Editing a minibinder against a Weissella DUF5082 domain-containing protein

Target, a DUF5082 domain-containing protein from Weissella: MVVKKDKSQEERAEYQTKIKRKEADIEDFQKNQKSFEQSVNGFNETLNTAYGNLREVHDNDRRWGITMDKQIEADSRKVSEVVKLVQDQNEQISQFFKQTKKKTLNEIDELEGEKKALPWD

Starting minibinder: SEEIEEVKEEKLEELEEVKEEAEEEIEERMEENEGDEERVEFERDLLQLVEEAYDIFRKFINIVSSFGDPDVMERFKENFEELLSLLI

Predicted complex (target, then binder):
Amino acid sequence: MVVKKDKSQEERAEYQTKIKRKEADIEDFQKNQKSFEQSVNGFNETLNTAYGNLREVHDNDRRWGITMDKQIEADSRKVSEVVKLVQDQNEQISQFFKQTKKKTLNEIDELEGEKKALPWD
Amino acid sequence: SEEIEEVKEEKLEELEEVKEEAEEEIEERMEENEGDEERVEFERDLLQLVEEAYDIFRKFINIVSSFGDPDVMERFKENFEELLSLLI
Repeated sequence: MVVKKDKSQEERAEYQTKIKRKEADIEDFQKNQKSFEQSVNGFNETLNTAYGNLREVHDNDRRWGITMDKQIEADSRKVSEVVKLVQDQNEQISQFFKQTKKKTLNEIDELEGEKKALPWD
Repeated sequence: SEEIEEVKEEKLEELEEVKEEAEEEIEERMEENEGDEERVEFERDLLQLVEEAYDIFRKFINIVSSFGDPDVMERFKENFEELLSLLI
């Protein structure tokens, strides 16, 4: 059986290269998102440790008759505001990843359709 | 594009400047509190938080720049400034 020459060989290869590049883009986004989530988790751990240690200092000062109630309240508000700001950033980037992944998948579908439509002879 | 890459580089430079200013202030406070080991340790934790926040927001800018939205990059830089203002 003689295999016919693919008259669209260069165009088909170009489409496949574009598709593979976009698939790699999705993989890169997933890596970046995971790395980002790890960084946020590390930040939250450091934040909780730092202010947990500071609260221990305030509690020790109170035991020796030093009043720290205003500072404790201010620190708690600061931590709450920081956590909310970081959570809001998480939400925004998550929506960005979701929209970008959807767009990239649609582009892959279009390229696959165009490649499939190329003549074989 | 070349224009988006310039905005990205500008925002990353601004991010680093904000980080460095915060680190200088924290280091001055460490010197002022020399001898108070628990306070100095807390200031060291703040330095670590500044570095971790910088890494997070730098990653934000790099990710967003891939999709060519300069207004979003500016907003993220402003959020980093607000975060450091709250921390220090």

Every structure and binding outcome here was predicted from a computed model, and none was measured.

1. The first mutant carried Leu46Thr, Asn79Leu and Glu82Leu, and its predicted hold on the target was looser than that of the starting design, which remained the running best. The new leucines lay against the target's Gln89 and Leu85, just as the polar residues had, so the added hydrophobic surface found no new partners. Thr46 lost a faint contact with the target's Tyr51.

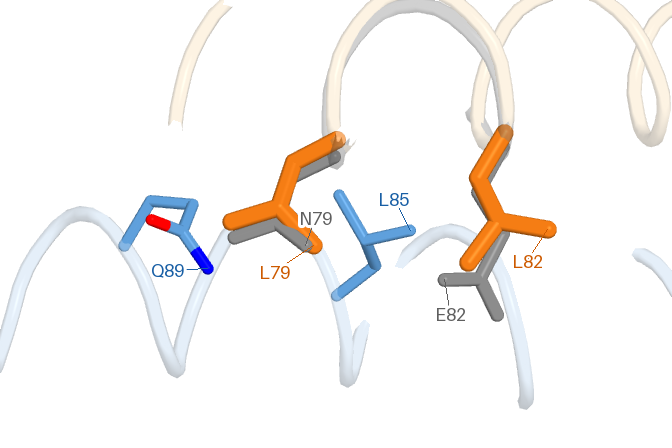
Asn79Leu and Glu82Leu beside the target's Leu85 and Gln89, with old side chains gray, new ones orange and target residues blue. The close-ups each come from a single predicted structure, whose polar contacts are dashed; the text counts only contacts that most of the models share.

2. Phe42Arg, Phe67Glu and Leu87Ala were predicted to reduce affinity sharply. Phe42 had covered the target's Ala50, Tyr51 and Leu54, whereas arginine paired with the target's Asp75 instead. Glu67 formed a salt bridge to the target's Lys103 but left Phe29 and Thr100, and Ala87 no longer reached the target's Phe43 or Val82. Salt bridges, which must compete with water, apparently could not repay so much lost hydrophobic packing.

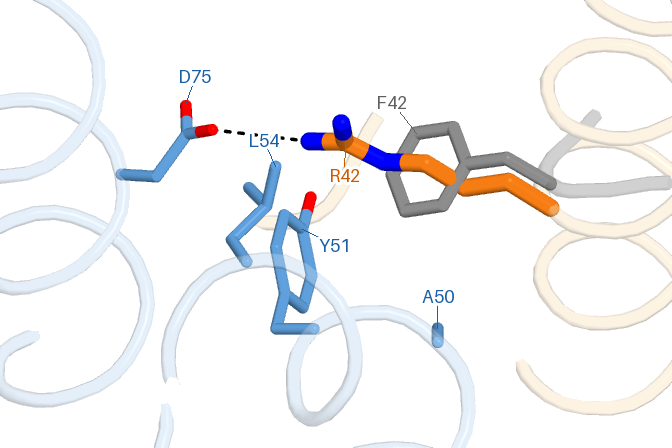
Phe42Arg with the target's Ala50, Tyr51, Leu54 and Asp75.

3. The computed affinity conferred by Phe42Leu, Asp45Glu and Phe67Met trailed that of the running best. Leu42 touched the target's Asn53 and Leu54 but lost Ala50 and Tyr51, while Met67 kept only the target's Phe96. The longer Glu45 gained a hydrogen bond to the target's Asn53. Both replacements for phenylalanine were hydrophobic, which suggested that the breadth of a ring mattered too.

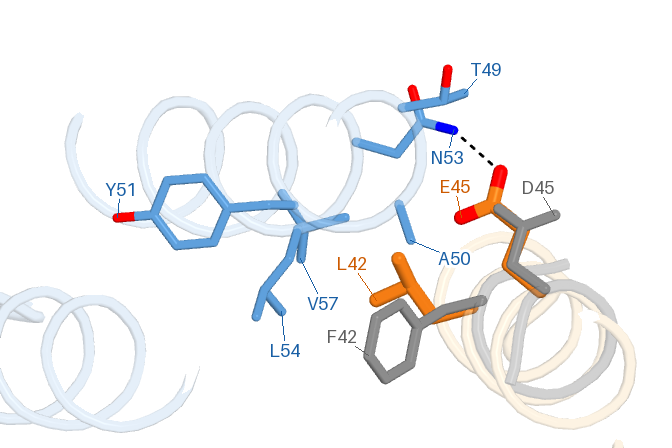
Phe42Leu and Asp45Glu with the target's Ala50, Tyr51, Asn53 and Leu54.

4. What Glu38Ile, Leu46Ala and Glu52Ile did in the model was greatly reduce binding. Ile38 kept its contact with the target's Val57. Ile52 still met the target's Phe43, but its hydrocarbon side chain could not hydrogen-bond to Thr46 as glutamate had. Ala46 lost the light touch on the target's Tyr51. The missing hydrogen bond was a plausible cost, though no edit was tested alone.

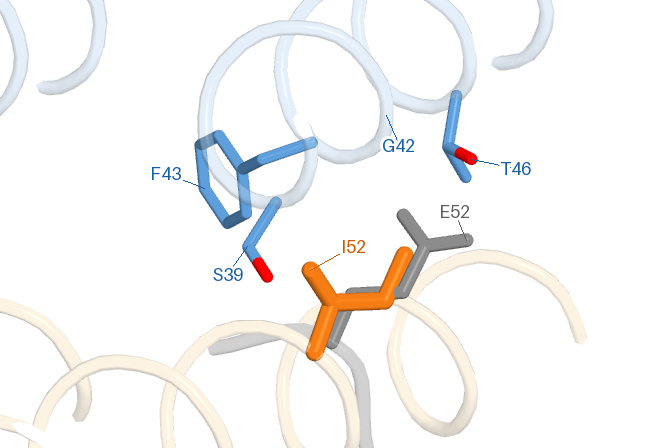
Glu52Ile with the target's Ser39, Gly42, Phe43 and Thr46.

5. With Leu46Met, Leu83Ile and Leu87Lys, predicted engagement with the target faded badly. Leu83 had nestled among the target's Phe43, Val82, Leu85 and Val86, but isoleucine, which branches closer to the backbone, kept only Leu85. Lys87 left the target's Phe43 and Val82 and grazed the like-charged Lys78. Stripping this hydrophobic patch probably outweighed Met46's closer packing against the target's Tyr51.

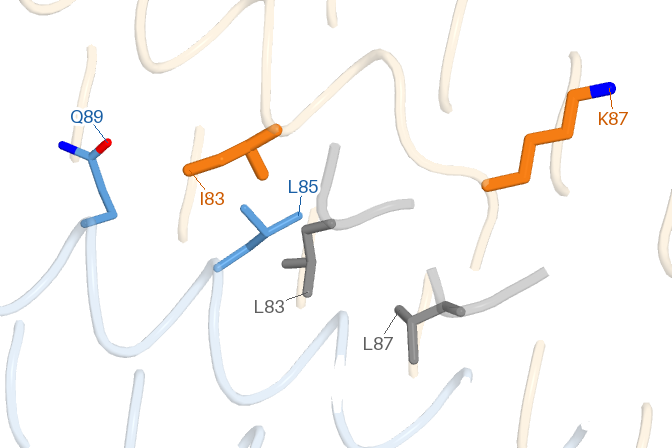
Leu83Ile and Leu87Lys near the target's Leu85 and Gln89, with the old binder laid onto the new pose.

6. Judged against the running best, the Glu38Asp, Arg39Lys and Phe76Leu mutant's modeled hold was neither firmer nor looser, and the edits were not kept. Asp38 still met the target's Val57, and position 39 had no lasting contact either way. Phe76 had rested on the target's Gln89, Gln92 and Ile93, while leucine only brushed Gln89, so this ring seemed dispensable.

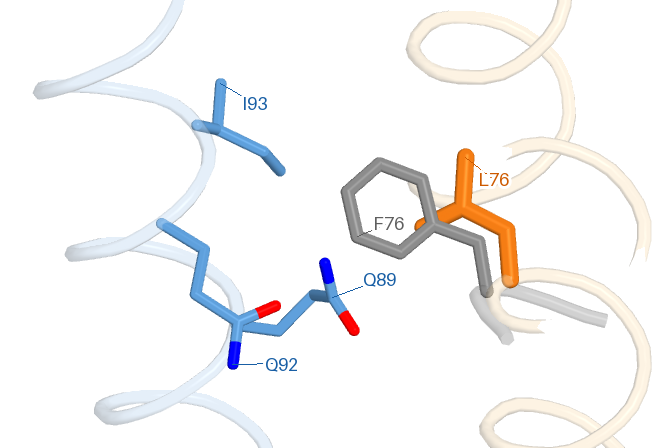
Phe76Leu with the target's Gln89, Gln92 and Ile93.

7. Phe42Tyr, Ile56Asn and Phe80Ile were predicted to enhance affinity, and this mutant became the running best. Tyr42 preserved the ring's packing on the target's Ala50, Tyr51 and Leu54, and Ile80 just reached the target's Gln89. Asn56 kept the target's Ser39 but gave up Phe36, Val40 and Phe43, which would ordinarily look costly. The gain may have come from unedited residues: the binder's Glu38 now hydrogen-bonded to the target's Asn60, and its Arg39 lay on the target's Val57 and formed a salt bridge with Asp61. Which edit brought this about was unclear.

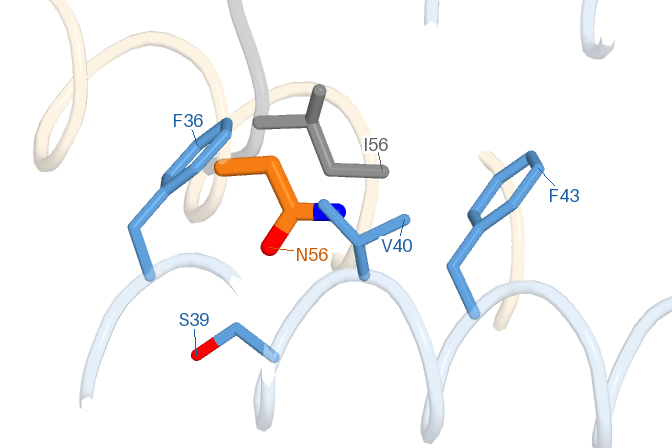
Ile56Asn with the target's Phe36, Ser39, Val40 and Phe43.

8. The predicted affinity conferred by Glu52Gln, Val72Ala and Phe76Tyr roughly equaled that of the new running best, which stood. Gln52 kept the contact with the target's Phe43 and the hydrogen bond to Thr46, and added a bond to the Gly42 backbone, so position 52 seemed not to need a charge. Ala72 still touched the target's Phe96, and Tyr76 reached the target's Phe36 as well as Ile93.

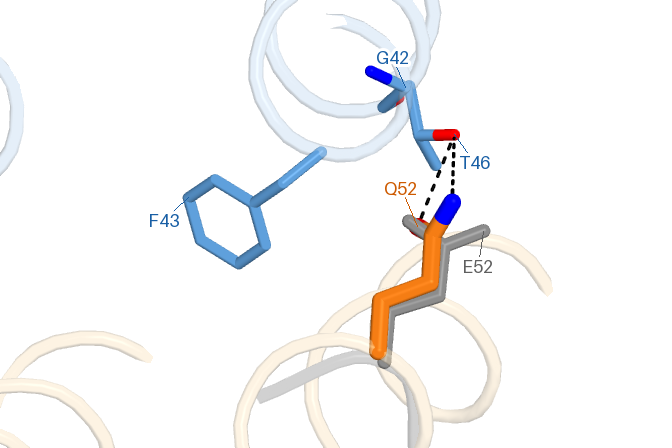
Glu52Gln with the target's Gly42, Phe43 and Thr46.

9. Glu82Arg, Leu83His and Leu86Lys cut predicted binding severely. The binder shifted its pose, with Arg82 and His83 both bonding to the target's Asp88. His83 lost the target's Phe43, and Lys86 barely reached the target's Glu81, where leucine had packed against Glu81 and Leu85. Making this stretch so polar probably unseated it from the target's hydrophobic face.

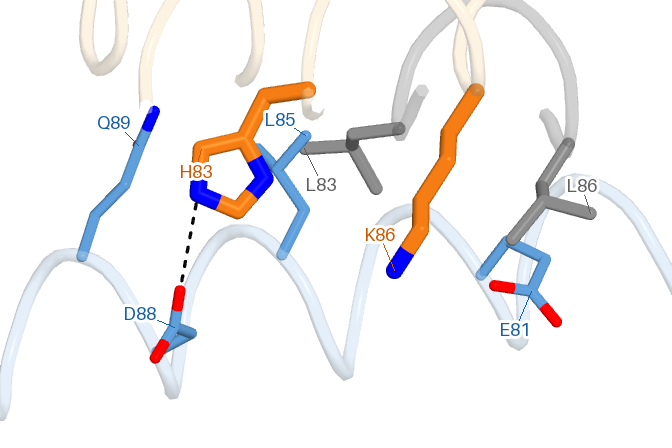
Leu83His and Leu86Lys with the target's Glu81, Leu85, Asp88 and Gln89, the old binder laid onto the new pose.

10. With Tyr42Phe, Val72Leu and Leu83Met, engagement with the target was predicted to fade. Restoring Phe42 dropped the contact with the target's Tyr51, although phenylalanine had made it in the starting design. Leu72 stayed on the target's Phe96, and Met83 added the target's Val86. Elsewhere, the binder's Phe60 lost the target's Phe96 and Phe97, and its Ile63 lost Phe29. Those indirect losses may have counted for more than the local changes.

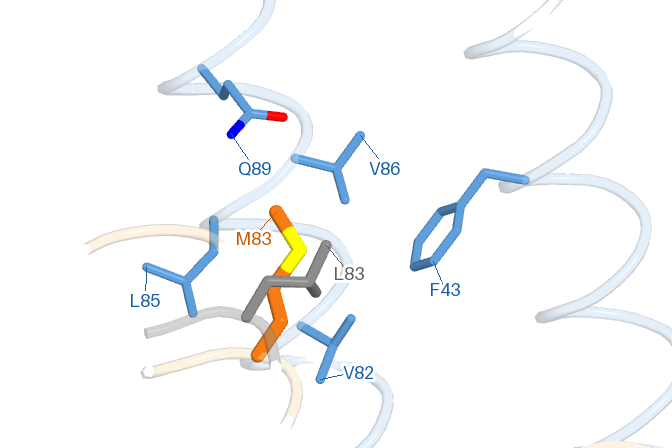
Leu83Met with the target's Phe43, Val82, Leu85 and Val86.

11. The modeled hold of the Glu41Val, Asp45Thr and Leu83Tyr mutant was about as firm as that of the running best, which stayed in place. Val41 had little contact with the target's Asn53, but Thr45 preserved aspartate's hydrogen bond to it. Tyr83 kept the target's Phe43 and Leu85 and added Val82 and Val86. The patch evidently had room for a large ring, though wider coverage brought no net gain in this combination.

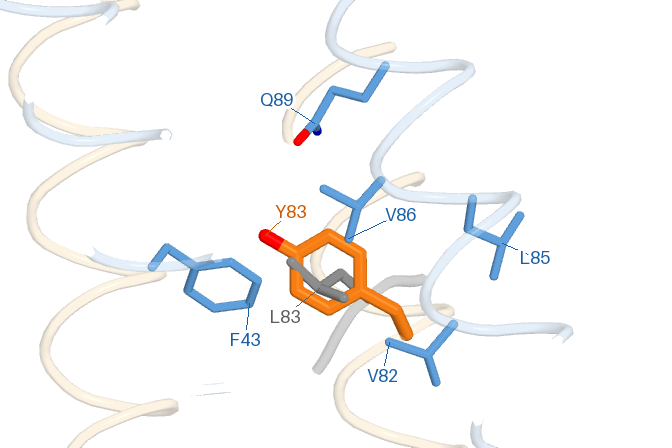
Leu83Tyr with the target's Phe43, Val82, Leu85 and Val86.

12. Arg39Ser, Val64Leu and Leu86Ile were predicted to reduce affinity drastically. The model could not place this binder reliably, so its new contacts were unknown. Beforehand, Arg39 had paired with the target's Asp61, Val64 had met the target's Phe96, and Leu86 had lain on the target's Glu81 and Leu85. Serine could not make that salt bridge, but either change of hydrophobic shape might also have been responsible.

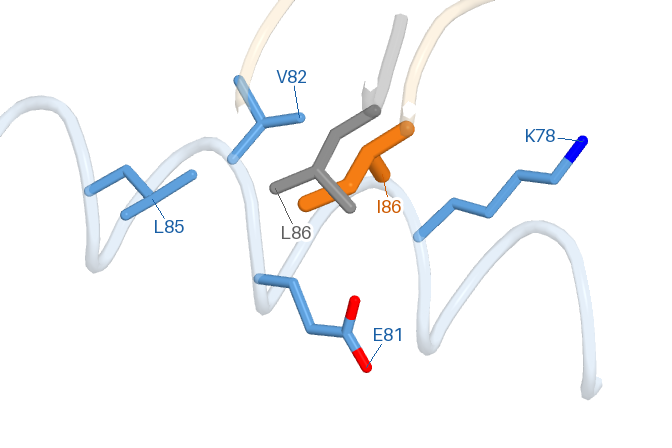
Leu86Ile with the target's Lys78, Glu81, Val82 and Leu85.

13. The computed affinity conferred by Phe67Tyr, Glu82Asp and Ile88Leu about matched that of the running best, so none was adopted here. Tyr67 sat on the target's Phe29 and Thr100 as phenylalanine had, suggesting that the ring tolerated a hydroxyl. The shorter Asp82 barely reached the target's Leu85. Leu88 kept a hydrogen bond to the target's Lys78, made through the backbone and so needing no particular side chain.

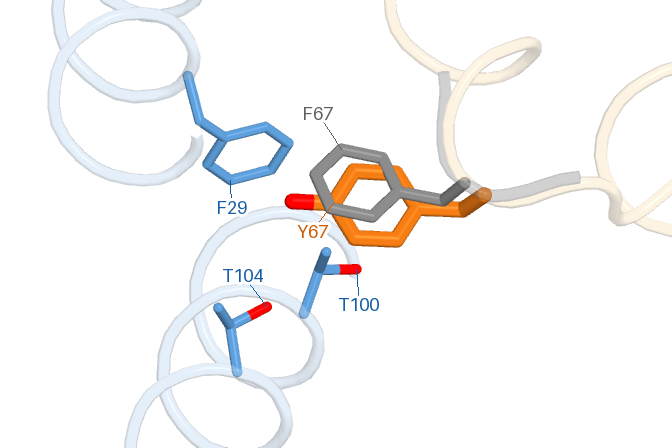
Phe67Tyr with the target's Phe29, Thr100 and Thr104.

14. What Asn56Asp, Val64Asn and Phe67Ser did was reduce predicted binding by a wide margin. Asp56 hydrogen-bonded to the target's Ser39 but brought a charge up against Phe36. Asn64 left the target's Phe96, and Ser67 lost all steady contact. Farther off, the binder's Glu38 and Arg39 lost their bonds to the target's Asn60 and Asp61. Polar groups seemed a poor match for the target's cluster of phenylalanines.

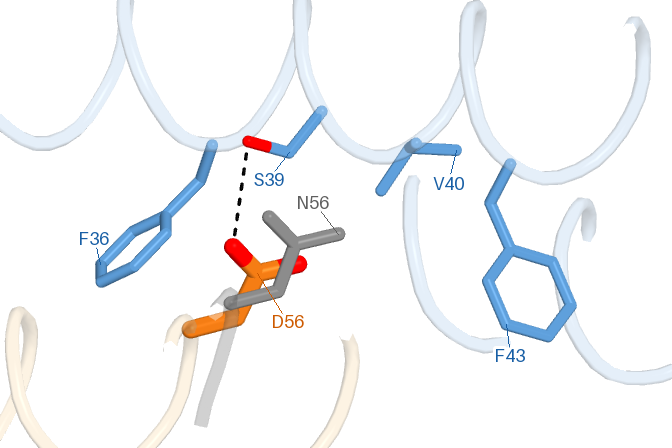
Asn56Asp with the target's Phe36, Ser39, Val40 and Phe43.

15. With Leu49Val, Phe67Tyr and Leu87Met, predicted engagement intensified, and this mutant became the running best. Val49 retained the target's Phe43, Thr46 and Leu47, Tyr67 retained Phe29 and Thr100, and Met87, like leucine, only skimmed Leu47, Tyr51 and Val82. The binder's Ala53 and Asn56 regained the target's Phe43 and Phe36, respectively, perhaps because the smaller valine let the helix settle closer. Other contacts were lost, however, and the structure did not clearly explain the gain.

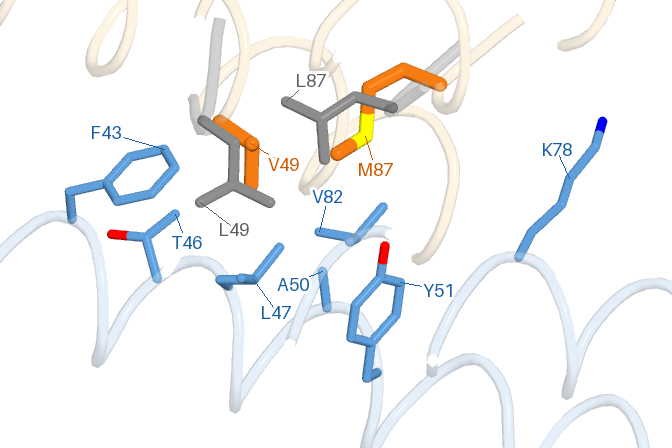
Leu49Val and Leu87Met with the target's Phe43, Thr46, Leu47, Tyr51 and Val82.

16. Judged against that running best, the Glu41Asp, Tyr67Thr and Glu82Met mutant's predicted hold was far looser. Asp41 fell short of the target's Asn53, while Met82 kept the contact with the target's Leu85. Thr67 traded the target's Phe29 and Thr100 for Phe96, and the binder's Asn56, Lys59 and Phe60 also lost packing. As with glutamate, methionine and serine, removing the ring at 67 accompanied a decline, making it the likeliest cause.

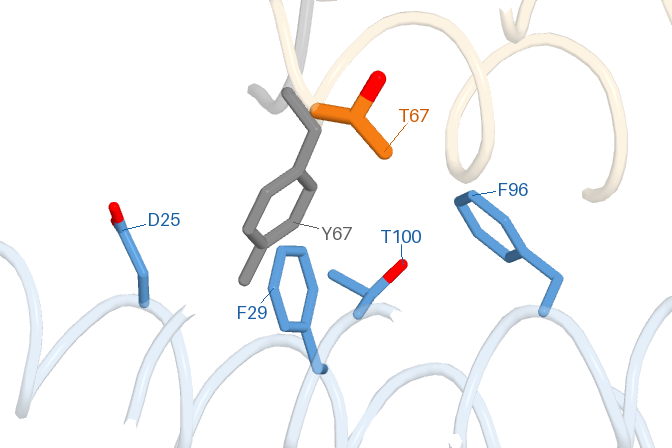
Tyr67Thr with the target's Phe29, Phe96 and Thr100.

17. Glu6Arg, Glu52Gln and Phe76Tyr were predicted to preserve affinity, leaving the running best unchanged. Position 6 made no steady contact with either charge. Gln52 kept the bond to the target's Thr46 and picked up Phe43. Tyr76 added the target's Phe36, but the binder's Asn56, Lys59 and Ile63 all lost that same residue, so gains and losses may have canceled.

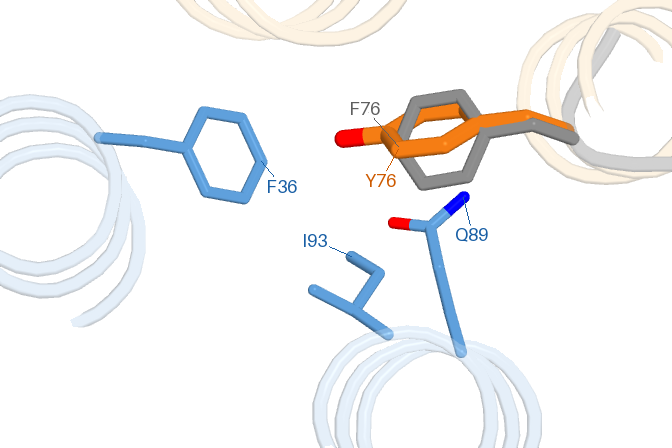
Phe76Tyr with the target's Phe36, Gln89 and Ile93.

18. The modeled affinity conferred by Glu41Thr, Glu52Gln and Lys59Met was level with that of the running best, and they were not carried forward. Thr41 only brushed the target's Asn53, and Gln52 again bonded to the target's Thr46. Met59 packed against the target's Phe36 and Ser39 but could not replace lysine's hydrogen bond to the serine. The binder's Asn56 supplied one instead, possibly compensating.

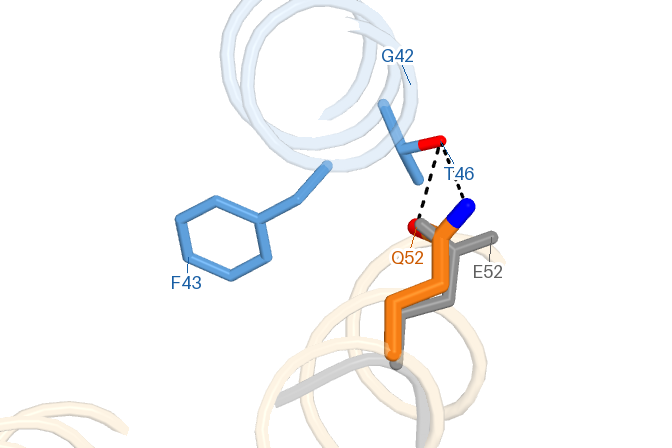
Glu52Gln with the target's Gly42, Phe43 and Thr46.

19. Phe60Met, Ile63Val and Asn79Tyr reduced predicted binding. Met60 kept the target's Phe36 but lost Ile93 and Phe96. The shorter Val63 met the target's Phe29 and Asn32 but lost Phe36, Phe96 and Phe97. Tyr79 packed on the target's Leu85 and Gln89 and bonded to the Leu85 backbone, which apparently did not offset the thinner packing in the aromatic cluster.

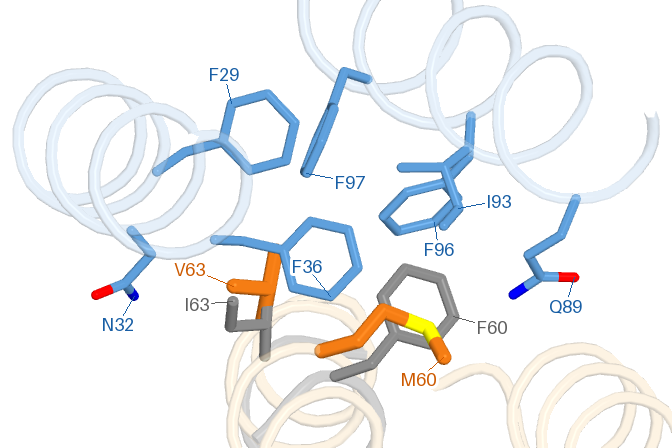
Phe60Met and Ile63Val with the target's Phe29, Phe36, Ile93, Phe96 and Phe97.

The best design overall was mutant 15, which carried Phe42Tyr, Leu49Val, Ile56Asn, Phe67Tyr, Phe80Ile and Leu87Met and was predicted to bind better than the start.

Final sequence: SEEIEEVKEEKLEELEEVKEEAEEEIEERMEENEGDEERVEYERDLLQVVEEAYDNFRKFINIVSSYGDPDVMERFKENIEELLSLMI

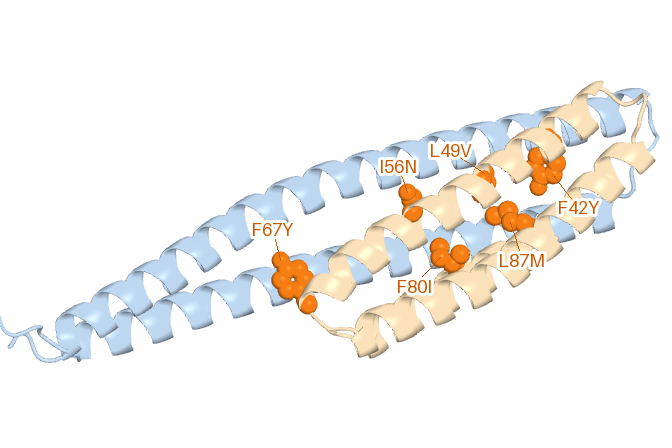
The whole final complex, with the target pale blue, the binder pale orange and side chains that differ from the start as orange spheres.

Since edits always came in groups, the preferences at single positions are inferences. The predictions favored a binder whose second and third helices covered the target's long hydrophobic face. They favored an aromatic ring at binder position 42, over the target's Ala50, Tyr51 and Leu54, and another at 67, over Phe29 and Thr100. The binder's Phe60, Ile63 and Val64 filled the cluster around the target's Phe36 and Phe96. Around the target's Phe43 and Val82, the favored binder residues were valine at 49, leucine or tyrosine at 83, leucine at 86 and methionine at 87.

Along the edges, the predictions favored the binder's Glu38 and Arg39 facing the target's Asn60 and Asp61, aspartate or threonine at 45 bonding to Asn53, and glutamate or glutamine at 52 bonding to Thr46. Neutral asparagine suited binder position 56, and 76 tolerated several large side chains. The changes to avoid were removing the rings at 42, 60 or 67, putting charged or strongly polar groups at 64, 83, 86 or 87, and trading hydrophobic packing for salt bridges. Even swaps between leucine and isoleucine at 83 and 86 appeared only in mutants predicted to bind far worse.